Student: The target is a nucleoside deaminase from Paenibacillus: MKKYDEDFMRLAVASARDGIERLEFPFGCCIAQDRNRYVFAGNHSLKSGDPTSHAEINTIREWSQRYGAASLKETVIYTTSEPCLMCLGAINWAQIPRVVFGTSLNRCIHHGFSEANIDSAVLTASFPHPVSMEGGILEQECEQLFTLWNKKRRFVDLFSRPYTGERRHERRK

The starting nanobody, numbered sequentially, is: QVQLQESGGGLVQAGGSLRLSCAVSGITSSILVIYWYRQAPGKQRELVAIILDTDFTGYADSAKGRFTISRDNTKNTVYLQMDNLKPEDTAVYYCNAVTEDDDYWGQGTQVTVSS

In silico complex, binder last:
Amino acid sequence: MKKYDEDFMRLAVASARDGIERLEFPFGCCIAQDRNRYVFAGNHSLKSGDPTSHAEINTIREWSQRYGAASLKETVIYTTSEPCLMCLGAINWAQIPRVVFGTSLNRCIHHGFSEANIDSAVLTASFPHPVSMEGGILEQECEQLFTLWNKKRRFVDLFSRPYTGERRHERRK
Amino acid sequence: QVQLQESGGGLVQAGGSLRLSCAVSGITSSILVIYWYRQAPGKQRELVAIILDTDFTGYADSAKGRFTISRDNTKNTVYLQMDNLKPEDTAVYYCNAVTEDDDYWGQGTQVTVSS
């Protein structure tokens, strides 16, 4: 399993790139058991209007539909950005034992996303199921997703957003 | 610089097969990943299949079990074998190559599946 961590993370990156093309937030996720059993999905929250439709949530749902939820305890979740509070909770409800991520939550905040900056170790210490967290996997590729997303948003902002105040401080750094 | 040319599209009856090709030329930096996307009329472009520089492959749900992505490094060409085609597979199919510096798109090839 660990020898394919970078390959599975690249599927998560591909999901994020697809989402950027669809004008969604630049987040992607892959859940895998082995080379033949995996699913991947991106964020769908902007277009659906469902604020909980994060890449991790969508991918857990996709796995559950395809393979059944009971097998999630035998999987690894690969996500381009460190999971937020909501997604860490969902991961533990799913009993996924291992989380691999690219960029830290601080990098997400640096690029203008409003996230609770809470230490994952503090949160997971209270969880009923053990989970390991490993960051920095393909970190530069995952970081570039924010750059691509900013380029796409700058084009959209020029043509389609008459009141841009709701995201006024999130674009530049 | 990097140029992509899709070919192999056409008209096929439901249940039939097509093999799309994406010829890559002008390579001056490492290609990290090649995607196949498709766009049906009036719909957004959607991901179909992925091949990494390690030959690891991934598929969207709509493609799993019916489509196979592969690569011939001696010809710098990536293929999408499409089997058991359905009318909902009708779309323009694009390849997209990502390098360290930028990404590149082909012009697309039309696939039309009649019922």

Tutor: All structures and binding effects here come from computation, not measurement.

Student: Is the binder's Leu32 to Ile with Phe56 to Trp something I'd regret ordering?

Tutor: Probably; predicted binding gets far worse. Leu32 only grazes the target's Glu141, but Phe56, in CDR2, nestles among its Asp7, Phe8, Leu11 and Arg35. Tryptophan may be too bulky there, though the variant has no reliable pose to confirm that.

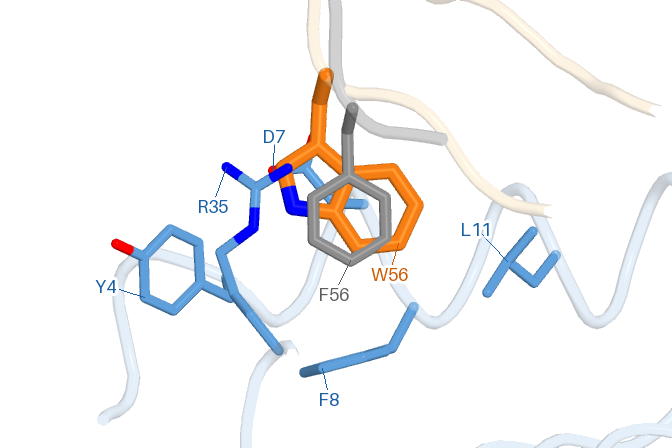
Phe56 to Trp near the target's Asp7, Phe8, Leu11 and Arg35, with the old side chain gray, the new orange and target residues blue. Here and below, any dashes link polar atoms that lie close in one sampled model; the text follows the consensus of the predictions, so the two can differ.

Student: Is Ile50 to Ala with Leu52 to Ile predicted to strengthen or weaken binding?

Tutor: To weaken it greatly, leaving no dependable pose. Ile50 rests against the target's Ala14 and Phe40, and Leu52 against its Asp7 and Arg10. Shortening one side chain and moving the other's branch point could spoil that fit.

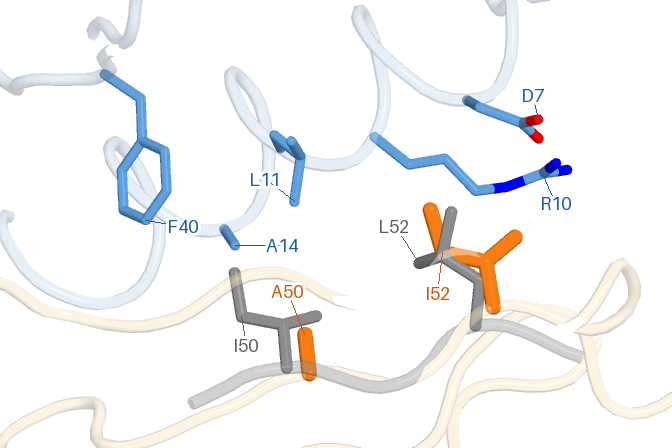
Ile50 to Ala and Leu52 to Ile, with the target's Asp7, Arg10, Ala14 and Phe40.

Student: Judge Ile50 to Val with Phe56 to Arg: does predicted binding drop?

Tutor: Yes, steeply, and the binder finds no convincing placement. Valine offers less to the target's Ala14 and Phe40, while arginine would bring charge to its greasy Phe8 and Leu11. Either might be responsible.

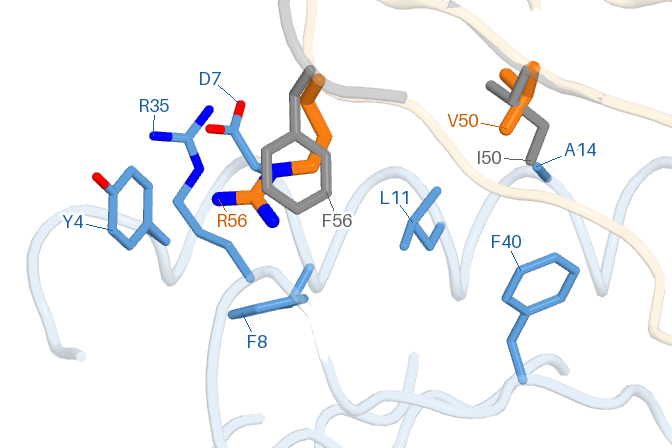
Ile50 to Val and Phe56 to Arg, laid onto the earlier pose, near the target's Phe8, Leu11, Ala14 and Phe40.

Student: Would Tyr35 to Asp with Leu52 to Trp tighten or loosen the modelled grip?

Tutor: Loosen it severely. Tyr35, in CDR1, lies against the target's Ala14 and Arg17 and hydrogen bonds to the arginine. Aspartate gives up that broad ring while tryptophan may crowd position 52, but the pose is too uncertain to tell.

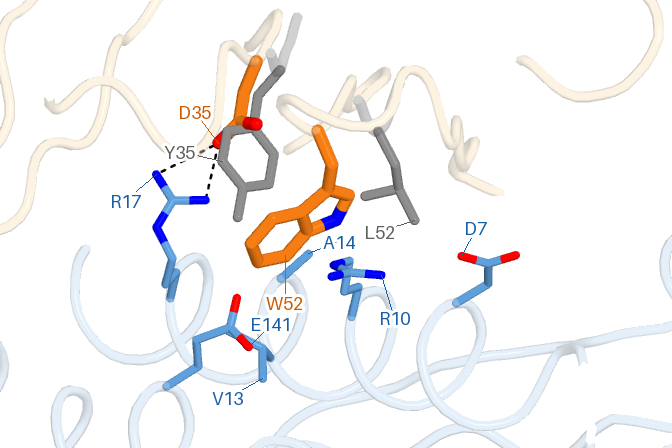
Tyr35 to Asp and Leu52 to Trp, with the target's Asp7, Arg10, Ala14 and Arg17.

Student: If the binder carried Tyr35 to Phe and Leu52 to Arg, would binding get stronger?

Tutor: No, it is predicted to weaken sharply, with no trustworthy pose. Phenylalanine lacks the hydroxyl that can bond to the target's Arg17, and Arg52 would put positive charge beside its Arg10. Both are plausible costs.

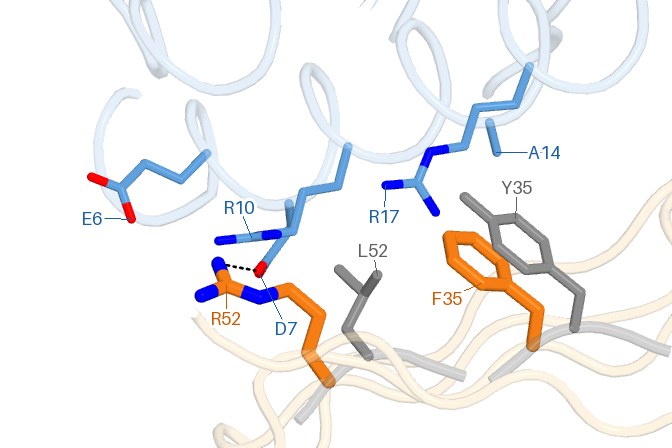
Tyr35 to Phe and Leu52 to Arg, with the target's Asp7, Arg10, Ala14 and Arg17.

Student: Would I regret ordering Tyr35 to Gly with Thr54 to Gly?

Tutor: Probably; predicted binding gets worse. Neither glycine keeps a steady contact, so the ring's interactions go, along with Thr54's hydrogen bond to the target's Asp7. Gains elsewhere, including binder Trp105 against target Glu21, apparently don't compensate. The starting design remains the baseline.

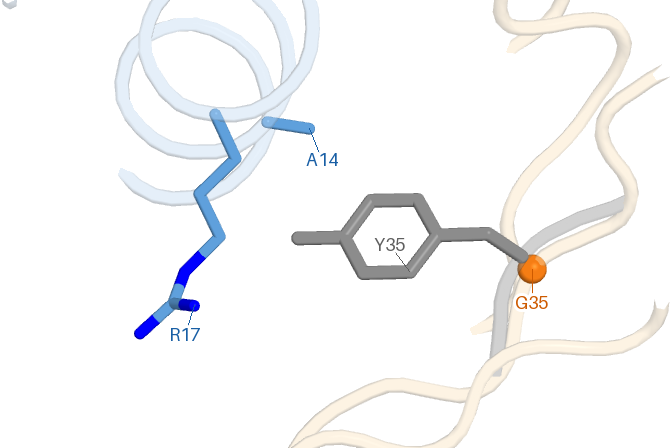
Tyr35 to Gly, with the target's Ala14 and Arg17.

Student: Is Leu32 to Lys with Asp101 to Ile expected to strengthen or weaken binding?

Tutor: To strengthen it, making this the new baseline. Lys32 lies along the target's Arg10 despite their like charges, perhaps using its long hydrocarbon stem. In CDR3, Asp101 has no steady partner, whereas isoleucine brushes the target's Gln140 and Gln144. The credit could belong to either.

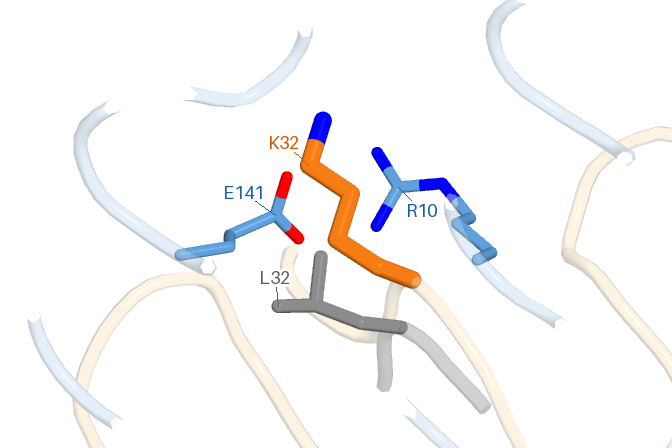
Leu32 to Lys, with the target's Arg10 and Glu141.

Student: Judge Tyr35 to Pro with Phe56 to Tyr: does binding drop?

Tutor: Yes, the prediction plunges, and no pose is reliable. Proline removes the aromatic ring from the target's Ala14 and Arg17 and may distort the binder's strand. Tyr56 adds a hydroxyl that might not suit the site around the target's Phe8, Leu11 and Tyr38.

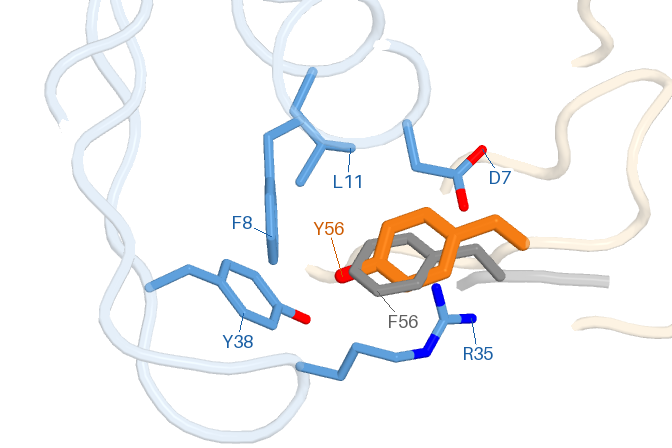
Phe56 to Tyr, with the target's Asp7, Phe8, Leu11, Arg35 and Tyr38.

Student: Would Thr54 to Arg with Glu100 to Lys tighten or loosen the grip?

Tutor: Tighten it, by prediction, and both join the baseline. Where threonine hydrogen bonds to the target's Asp7, Arg54 forms a salt bridge. It also touches the target's Tyr4 and makes backbone-mediated hydrogen bonds with its Lys3 and Arg35. Glu100 only skims the target's Gln140 and Glu141; Lys100 presses against both and bonds to Gln140. Positive charge plausibly suits both acidic neighborhoods.

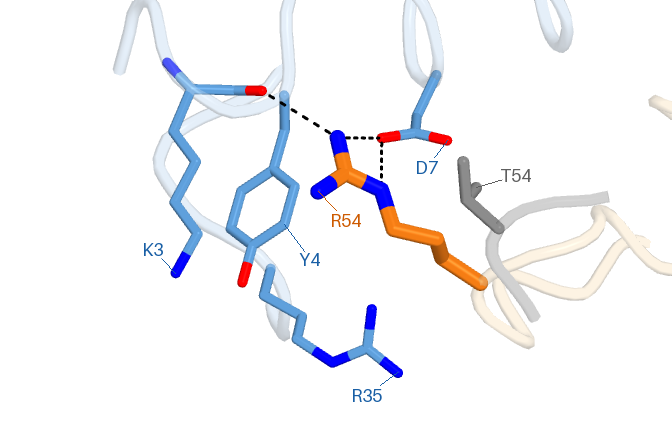
Thr54 to Arg, with the target's Lys3, Tyr4, Asp7 and Arg35.

Student: With Leu52 to Trp and Arg54 to Tyr, would binding get stronger?

Tutor: No, it is expected to weaken. Trp52 keeps the target's Arg10 and Leu11 but loses Asp7. Tyr54 hydrogen bonds to that Asp7 and Arg10, but gives up arginine's salt bridge and wider reach. The pose shifts, perhaps to accommodate the rings, and binder Glu46 loses its salt bridge to target Arg22.

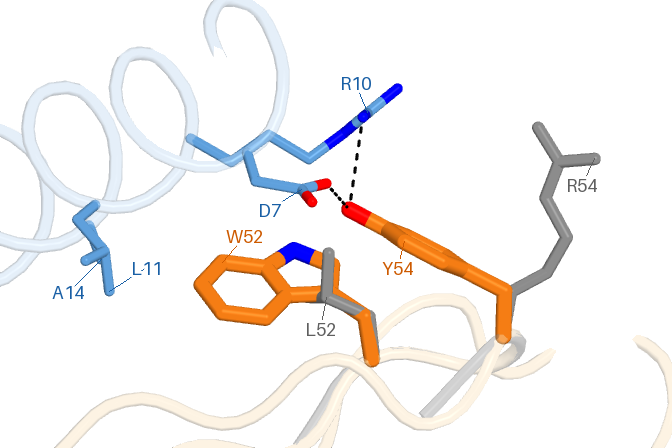
Leu52 to Trp and Arg54 to Tyr, with the old binder laid onto the new pose, near the target's Asp7, Arg10 and Leu11.

Student: Is Lys32 to Arg with Asp53 to Thr an order I'd regret?

Tutor: Probably; predicted binding is much worse. Arg32 stays against the target's Arg10 and adds a salt bridge to its Glu141, while Thr53 removes a like charge near its Asp7. Both look helpful, and although binder Lys100 loses contact with Glu141, the contacts don't explain so large a fall.

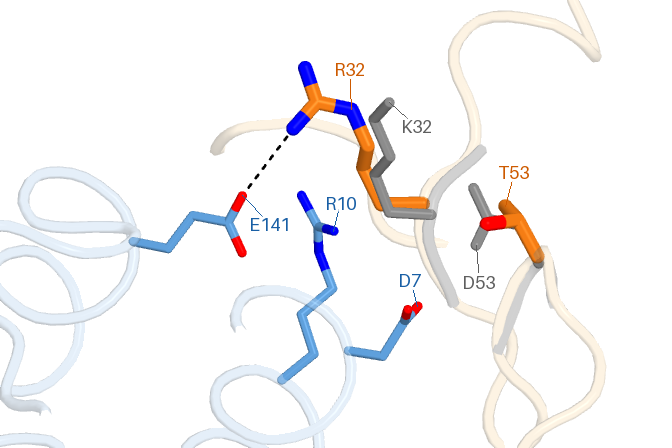
Lys32 to Arg and Asp53 to Thr, with the target's Asp7, Arg10 and Glu141.

Student: Is Gly58 to Asn with Tyr59 to Glu predicted to strengthen or weaken binding?

Tutor: To weaken it considerably. Both original residues just graze the target's Phe40. Asn58 settles against it and hydrogen bonds to the target's Tyr38, while Glu59 holds no steady contact. Binder Leu52 loses target Leu11, and Arg54 loses target Lys3 and Tyr4, so the loop may be displaced.

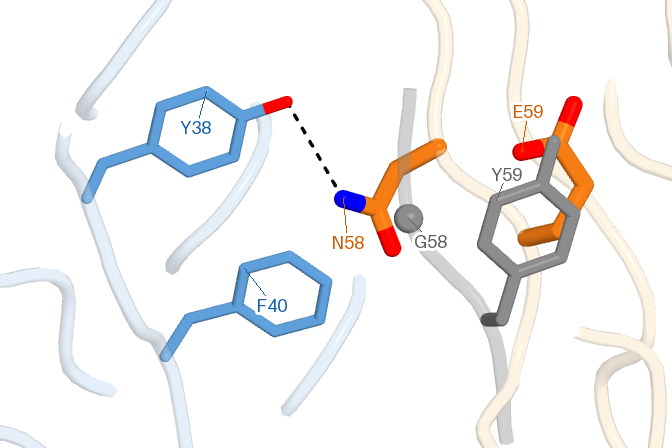
Gly58 to Asn and Tyr59 to Glu, with the target's Tyr38 and Phe40.

Student: Judge Tyr35 to Trp with Arg54 to Asn: does predicted binding drop?

Tutor: Yes, heavily. Trp35 covers the target's Ala14, Arg17 and now Asp18, but loses the hydrogen bond to Arg17. Asn54 keeps only a hydrogen bond to the target's Asp7. The binder shifts, possibly pushed by the larger ring, and its Glu46 parts from target Arg22.

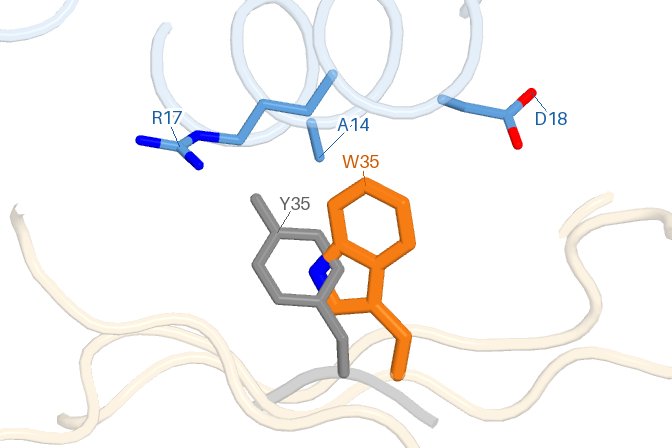
Tyr35 to Trp, with the target's Ala14, Arg17 and Asp18.

Student: Would Lys32 to Leu with Ile101 to Asp tighten or loosen the modelled grip?

Tutor: Loosen it. Leu32 still touches the target's Arg10, but Asp101 gives up isoleucine's contact with its Gln144, and neighboring Lys100 packs less against its Gln140 and Glu141. This reversal supports the earlier pair and hints that position 101 matters, without isolating it.

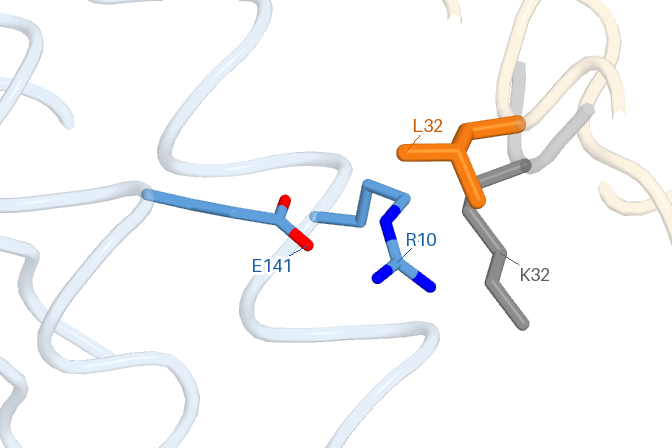
Lys32 to Leu, with the target's Arg10 and Glu141.

Student: If the binder carried Arg54 to Thr and Gly58 to Ala, would binding get stronger?

Tutor: Yes, it is predicted to, and this becomes the baseline. Thr54 surrenders arginine's salt bridge and reach but touches and hydrogen bonds to the target's Asp7. Ala58 meets the target's Leu11, Tyr38 and Phe40, where glycine only skims Phe40. Its methyl may fill a small hydrophobic gap, though the substitutions aren't tested apart. Evidently Arg54 is dispensable here.

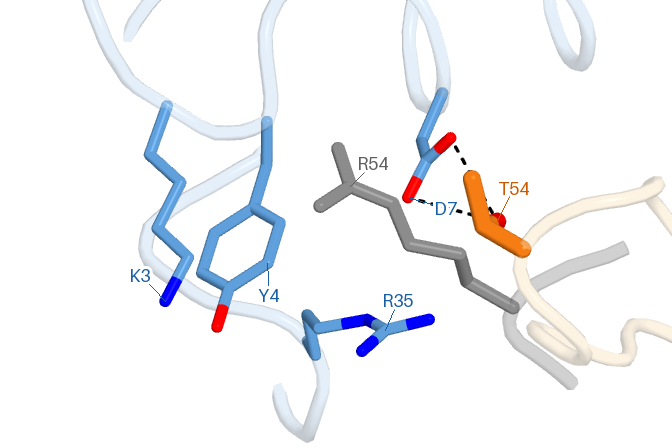
Arg54 to Thr, with the target's Lys3, Tyr4, Asp7 and Arg35.

Student: Would I regret ordering Thr57 to Ser with Tyr59 to Asp?

Tutor: Not really; predicted binding is about unchanged, and the baseline stays. Position 57 bonds to the target's Tyr38 through its backbone, which serine preserves. Asp59, like tyrosine, only brushes the target's Phe40. Neither side chain seems to contribute much.

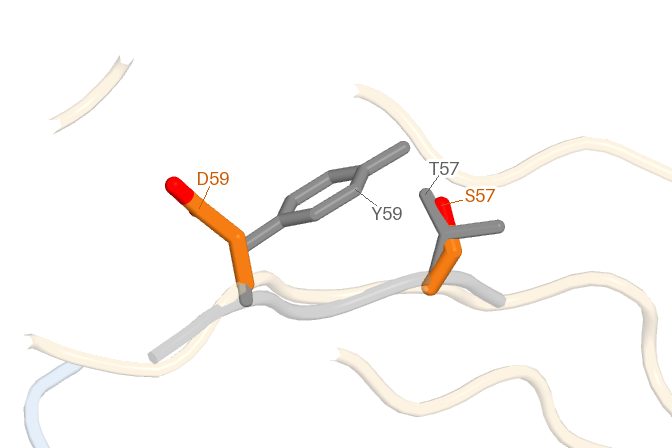
Thr57 to Ser and Tyr59 to Asp, with no target residue close enough to draw.

Student: Which design is best overall?

Tutor: The one combining Leu32 to Lys, Gly58 to Ala, Glu100 to Lys and Asp101 to Ile. It has a confidently modelled interface and far better predicted binding than the start: QVQLQESGGGLVQAGGSLRLSCAVSGITSSIKVIYWYRQAPGKQRELVAIILDTDFTAYADSAKGRFTISRDNTKNTVYLQMDNLKPEDTAVYYCNAVTKIDDYWGQGTQVTVSS

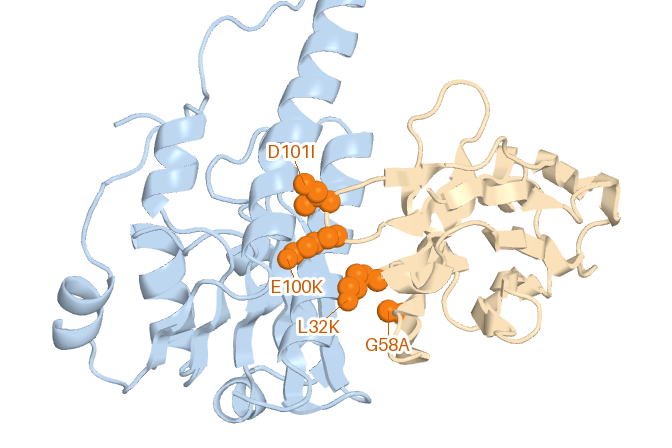
The final complex, target pale blue and binder pale orange, with side chains that differ from the start as orange spheres.

Student: What does this target want from a binder?

Tutor: The predictions favor a close-fitting, largely hydrophobic center: Tyr35 against the target's Ala14 and Arg17, Ile50 against its Ala14 and Phe40, Leu52 by its Asp7 and Arg10, Phe56 by its Phe8 and Leu11, and a small Ala58 against its Tyr38 and Phe40.

Around that, they favor polar partners: Asn96 and Asp103 for the target's Arg17, a hydrogen bond donor such as Thr54 for its Asp7, and framework Arg45 and Glu46 for its Glu21 and Arg22. At the edge, they prefer Lys32 along the target's Arg10, and Lys100 and Ile101, rather than acidic residues, facing its Gln140, Glu141 and Gln144.

Positions 57 and 59 tolerate serine and aspartate. The predictions discourage resizing, reshaping or charging positions 35, 50, 52 and 56, though those substitutions all come in pairs, so individual blame remains uncertain. Avoid trusting an added salt bridge or hydrogen bond alone, since several variants gain one and still lose predicted binding.